The target is the tail assembly chaperone from Bifidobacterium pullorum, or possibly one domain of it.

Target sequence: MTAKNKKTDNVTETLDDIKTRIEVLHDLPDLTPPNRLNVRQSGETAVTYEMVREAFTQMQEDKDSDLTVTAAVSYINEKMDAWMRLVAVDEAKYDEWAQGREPFELAGAFIALIGFYKGELGKSRRSAKPTPAAESN

Starting minibinder sequence: SRAIRRRILQLMLITKVIEDIRNPDSELLEMAIEIAIRRAEEAGEGPEAIEALRAMLDAIDPDSDATEEEIERARDRVIRENERIIRELERRMQ

Co-folded model of the target and the binder:
């Protein structure tokens, strides 16, 4: 009997990887990485993720897609702006980066970021390869 | 027209989400694909895009045994089909 469920679906992407492959995030200022979030930051990450998910639910259900998409983008950007200010290492640099950016461009990048952070919360205890990472969530 | 432009923006956002979220277990990824299917059906867009979206939705299903490589191929197909629709919509706006 060879019981084991070691999947290759583990922590394989870092914040730097995301910033490299997503053009608008190339020059994003430093954020507190998922594995170093304090309790308040982790909690607000989960809450913010749920708010973004709710915006998707409304887009999924509403037939008037033009108005719904615009409202969803505005809502997502508002909640993500608050979250970015909580996790950015330097809030003023974040303000400078965000200034003048096109709202739909921001929303796409923000959705990818919050999705990444949410997924990493369940895996943050599997830390760097040098340390045995058998820790739980 | 403003309606076509809004359709382009929506499809660009959804396609970006599908491209950028790599975690197959992401609820946002699943929802983006579902939104894209519904909108494509409402617009009467070609069956190739809908087929690609449904294939990807099936590949990321938790009960699926699709490999990472199969999921990536499905993602690439979705992106190609959605970008084709965007280009067609852009031509119609001209």

All structures and binding outcomes described here came from computational prediction, and none was measured.

The first design carried A32R, in the binder's second helix, and predicted binding was greatly reduced. The alanine had just grazed target F56. With arginine, the binder could not be placed reliably, perhaps because a long, charged side chain had no room beside that aromatic ring. The starting sequence remained the working design.

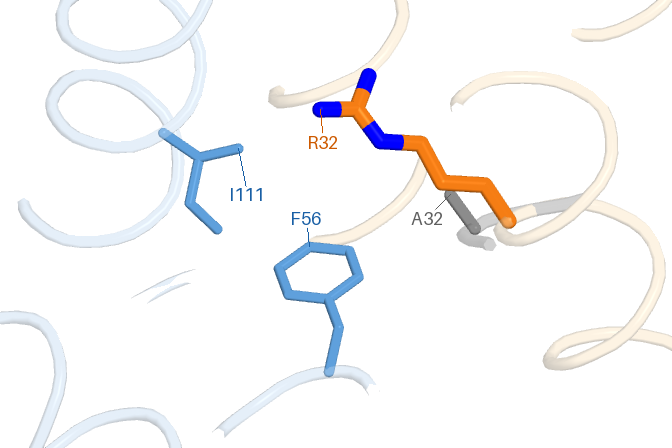
A32R overlaid on the earlier pose near target F56 and I111, with the old side chain gray, the new one orange and target residues blue. The close-ups each come from a single predicted structure, whose polar contacts are dashed; the text follows the consensus of the predictions, so the two can differ.

L28H, E34R and E42Q, all in the second helix, were together predicted to be very harmful. Binder L28 had nestled among target Y49, V52, R53 and F56, E34 had hydrogen-bonded to target Q60, and E42 had been peripheral. No dependable pose emerged. A polar histidine in a largely hydrophobic site was a plausible cause, though it was not tested alone.

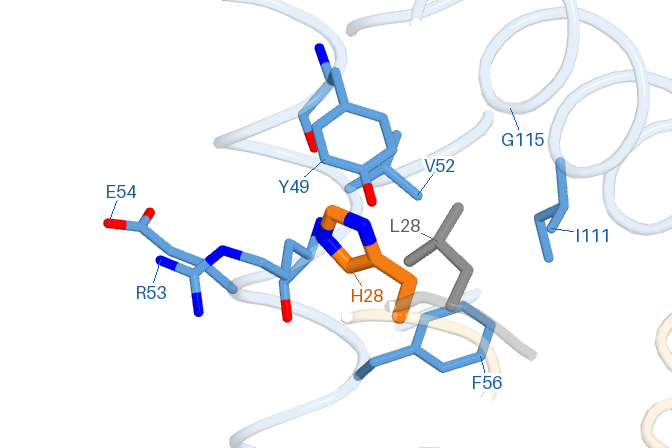
L28H overlaid on the earlier pose, with target Y49, V52, R53 and F56.

A design with A3D, I21A and R22D was expected to reduce affinity sharply. In the loop after the binder's first helix, D22 replaced a like-charge pairing with a salt bridge to target R21. However, A21 gave up the isoleucine's contact with target A112, D3 made no lasting contact, and binder L28 came away from target V52 and F56. The new salt bridge apparently could not offset the lost packing.

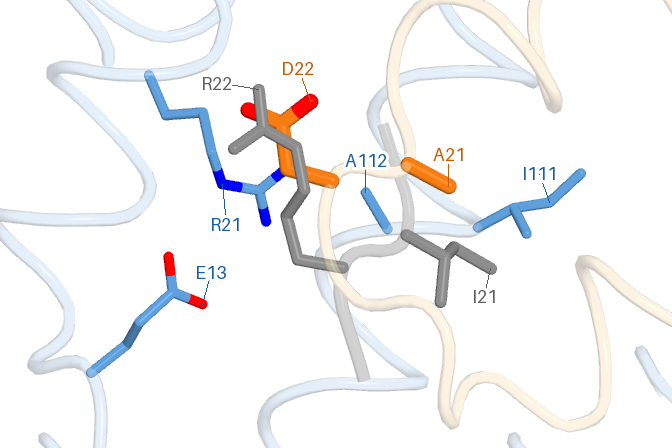
R22D and I21A, with target E13, R21, I111 and A112.

With L13R, M31Q and I35V, predicted binding again fell steeply. Binder L13 had rested against target F104, M31 against R53, F56 and T57, and I35 against M59 and Q60. The new complex was too uncertain to read, but making hydrophobic side chains charged, polar or shorter probably weakened the grip of both helices.

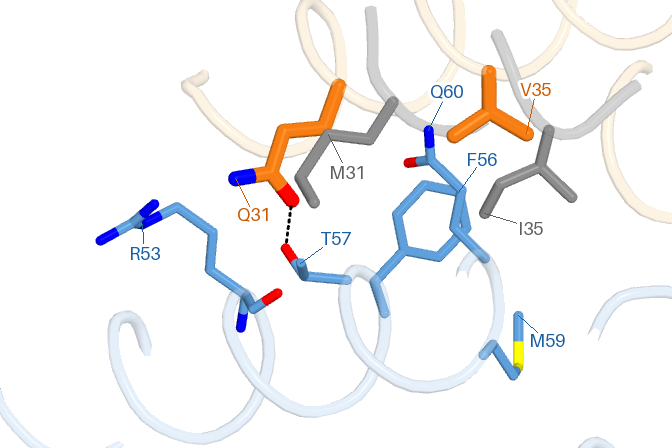
M31Q and I35V, with target R53, F56, T57, M59 and Q60.

The single substitution E34Q was predicted to be harmless. The glutamate's hydrogen bond to target Q60 disappeared, and the glutamine found no regular partner, suggesting that this bond contributed little. With no gain, the substitution was not kept.

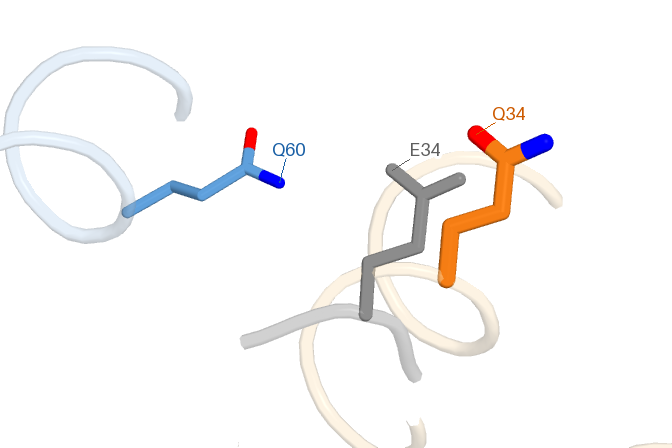
E34Q beside target Q60.

R6Q, L28E and R39A were expected to reduce affinity. The binder shifted, with position 6 moving from target D66 to T68. Binder E28 hydrogen-bonded to target Y49 and touched G115, but lacked the leucine's contacts with V52, R53 and F56. Binder A39 could not reproduce the arginine's hydrogen bonds to the backbone of target M59 and D62. Either loss could have mattered.

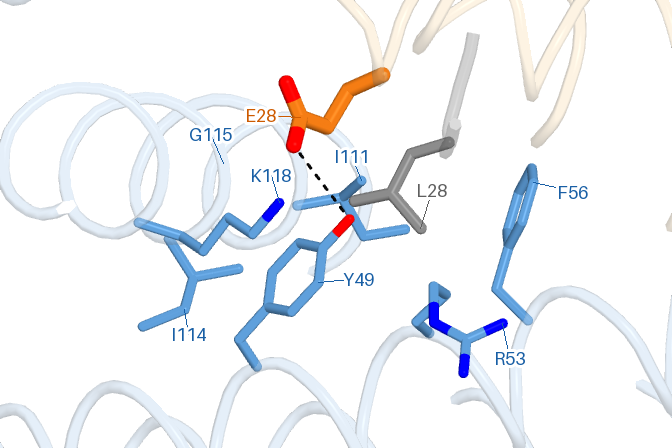
L28E, with target Y49, R53, F56 and G115.

Predicted binding was improved by Q10Y, D20F and D25Y. In the binder's first helix, Y10 kept the contact with target V69, lay against M59 and hydrogen-bonded to its backbone. Binder F20 retained a backbone hydrogen bond to target R21 and contact with I22, while also covering G108 and A109, whose small size leaves room for a ring. In the binder loop, Y25 reached target K7 and the backbone of T8, where aspartate had made no consistent contact. Broader aromatic packing likely helped, although no single substitution could be credited. This became the working design.

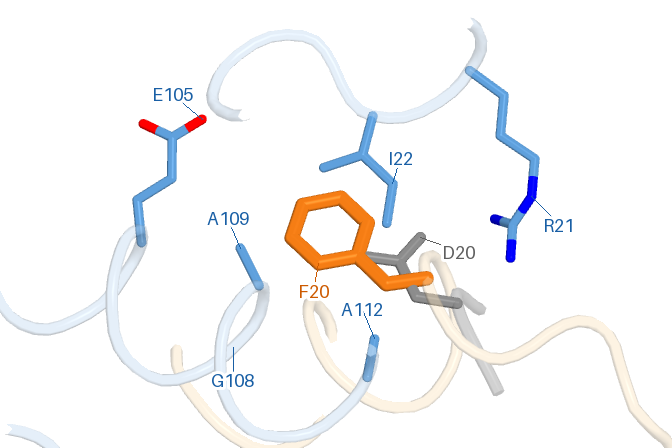
D20F, with target R21, I22, G108 and A109.

Adding L9V, F20I and E68D was predicted to be strongly harmful. Binder V9 still reached target F104 and also met V69, while D68, in the fourth helix, lost a faint contact with target K7. Binder I20 touched target V24, E105 and G108 rather than R21, I22 and A109, and binder V17 left target F56 and I111. The branched isoleucine may have seated the first helix less well.

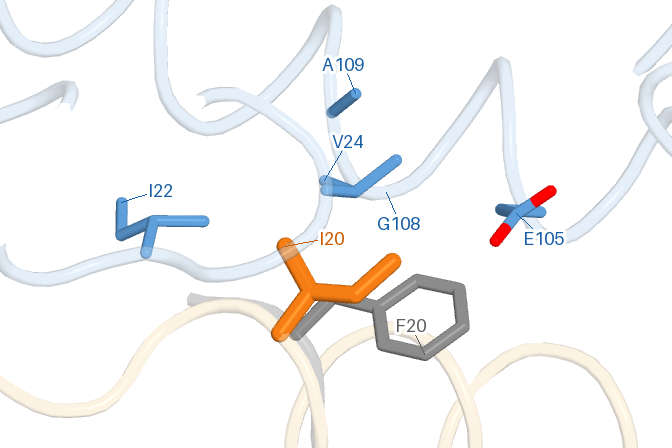
F20I, with the old binder overlaid on the new pose, near target I22, V24, E105, G108 and A109.

V17F alone reduced predicted binding. The ring kept the valine's contacts with target F56 and I111 and added A107 and G108. Nearby, however, binder L13 lost target A107, and binder I21 traded A112 for I111. The larger residue seemed to gain its contacts by displacing its neighbours.

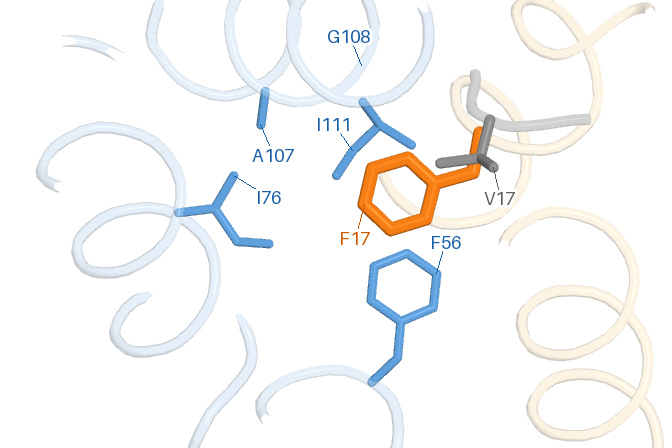
V17F, with target F56, A107, G108 and I111.

A32V was also predicted to be harmful. Valine pressed more fully against target F56 than alanine had, but binder V17 lost F56, and binder L13 and P24 lost target A107 and K7, respectively. Taken with A32R, this suggested that position 32 had little space to spare.

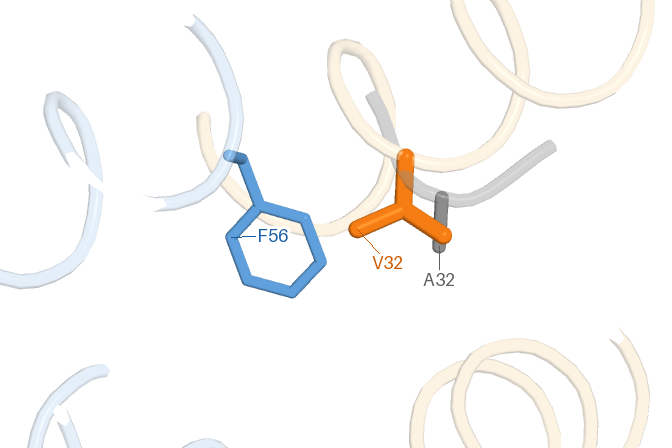
A32V beside target F56.

K16Y, in the first helix, was expected to enhance affinity. The lysine had only skimmed target E105 and G108, whereas tyrosine lay against F104 and E105. Binder L13 lost target A107, and binder R39 lost its bond to the backbone of D62, but a broad ring beside the target's phenylalanine evidently outweighed these costs. K16Y was carried into the working design.

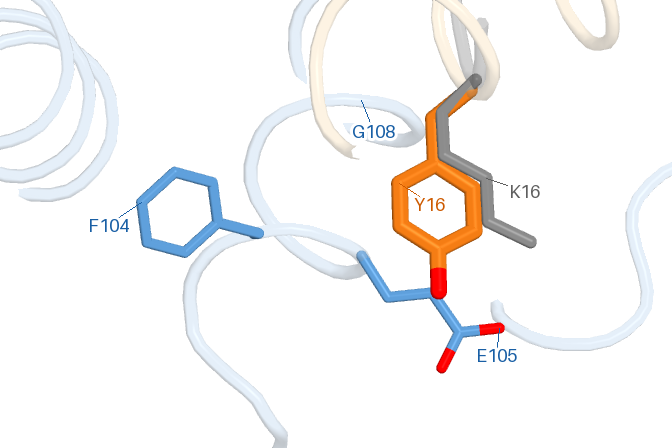
K16Y, with target F104, E105 and G108.

The combination of F20N, Y25D and E42D lowered predicted binding considerably. Binder N20 kept the backbone bond to target R21 and the contact with I22, but left G108 and A109 uncovered. Binder D25 lost target K7, and position 42 had no stable contact in either form. Replacing rings with small polar groups probably cost useful packing.

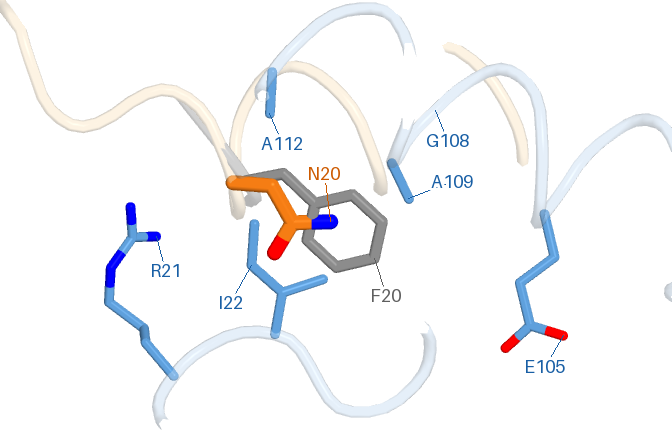
F20N, with target R21, I22, G108 and A109.

M12N, R38N and E68T left predicted binding essentially unchanged. Binder N12 lost the methionine's contact with target F104, N38 only brushed Q60 where arginine had leaned on it, and position 68 stayed marginal near target N10. The salt bridge from binder R5 to target D66 also went. These contacts appeared dispensable, and the working design stayed as it was.

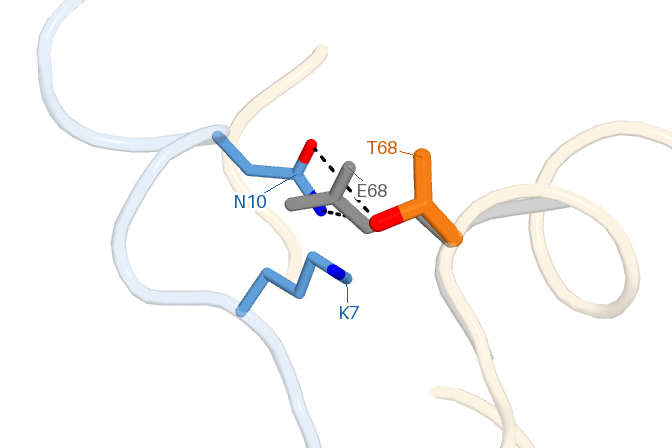
E68T, with target K7 and N10.

F20M, N23H and R39G were predicted to be very harmful. Binder M20 preserved the phenylalanine's partners, and loop position 23 merely exchanged a light touch on target V11 for one on E13. Binder G39 lost the hydrogen bond to the backbone of target M59. That loss, or glycine's tendency to loosen a helix, may have contributed, but the contacts did not fully explain so large a drop.

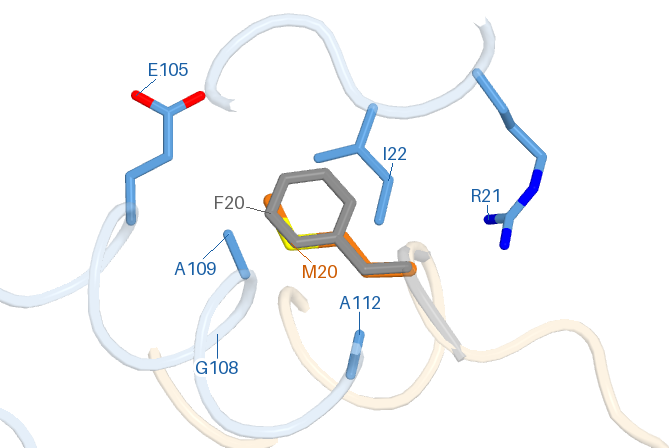
F20M, with target R21, I22, G108 and A109.

A design with V17R, R39Y and A66I was expected to reduce affinity greatly. Binder R17 abandoned target F56 and I111, Y39 exchanged the bond to M59 for contact with V69, and loop residue I66 lost the alanine's slight contact with K7. The binder moved, separating its R6 from target S65 and D66 and its L9 from F104. A charge at hydrophobic position 17 was a likely contributor.

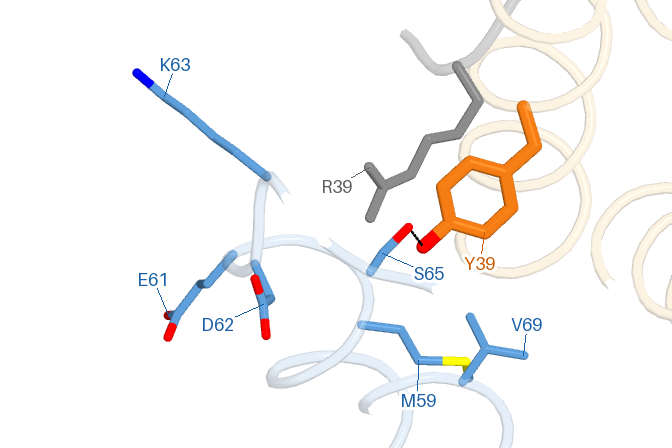
R39Y, with target M59, D62 and V69.

R22S, Y25F and L28K caused a large fall in predicted binding. Binder R22 had adjoined target R21, Y25 had lain against K7, and L28 against Y49, R53 and I111. The variant had no trustworthy pose. Every design that made position 28 polar or charged had fared worse, pointing to a need for hydrophobicity, although other substitutions always accompanied the change.

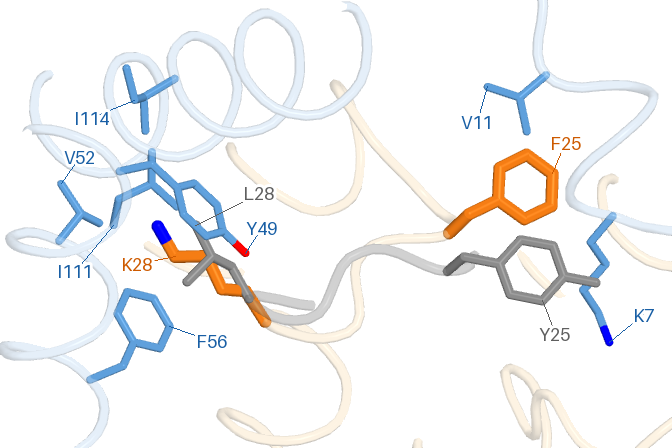
L28K and Y25F overlaid on the earlier pose, with target K7, Y49, F56 and I111.

R6Q, E19R and Y25A were together predicted to be harmless. Binder Q6 stayed against target D66 and hydrogen-bonded to T70 instead of S65, while position 19 still only grazed target R21. Binder A25 lost target K7, and the salt bridge from binder R5 to D66 vanished. The tyrosine at position 25 therefore seemed less important than its contact suggested. These substitutions were not kept.

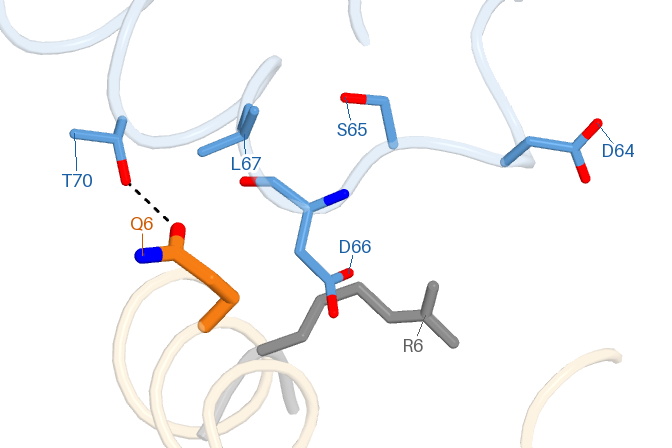
R6Q, with target S65, D66 and T70.

The best design overall was the working design containing Q10Y, K16Y, D20F and D25Y. Its predicted binding was greatly improved over the start, and its interface was modelled with confidence.

Final sequence: SRAIRRRILYLMLITYVIEFIRNPYSELLEMAIEIAIRRAEEAGEGPEAIEALRAMLDAIDPDSDATEEEIERARDRVIRENERIIRELERRMQ

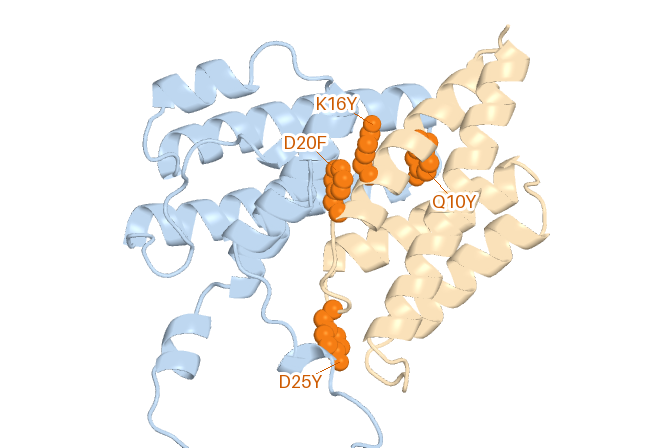
The final complex, with the target pale blue, the binder pale orange and side chains that differ from the start shown as orange spheres.

The predictions favored a binder whose first two helices presented well-fitted hydrophobic side chains to target F56, M59, F104 and I111. Binder L9, L13, V17, I21, L28, M31 and I35 formed that surface. Aromatic residues extended it: Y16 against target F104 and E105, which had the clearest individual support, along with F20 over G108 and A109 and Y10 against V69. Arginine at binder position 39, bonded to the backbone of M59, also appeared worth keeping, though it was never changed alone.

Binder positions 6, 12, 19, 25, 34, 38 and 68 tolerated the right replacements, and individual polar contacts at the edge often seemed to count for little. The predictions disfavored extra bulk at positions 17 and 32, as well as designs that put polar or charged residues at 13, 17, 28 or 31 or removed the ring at 20.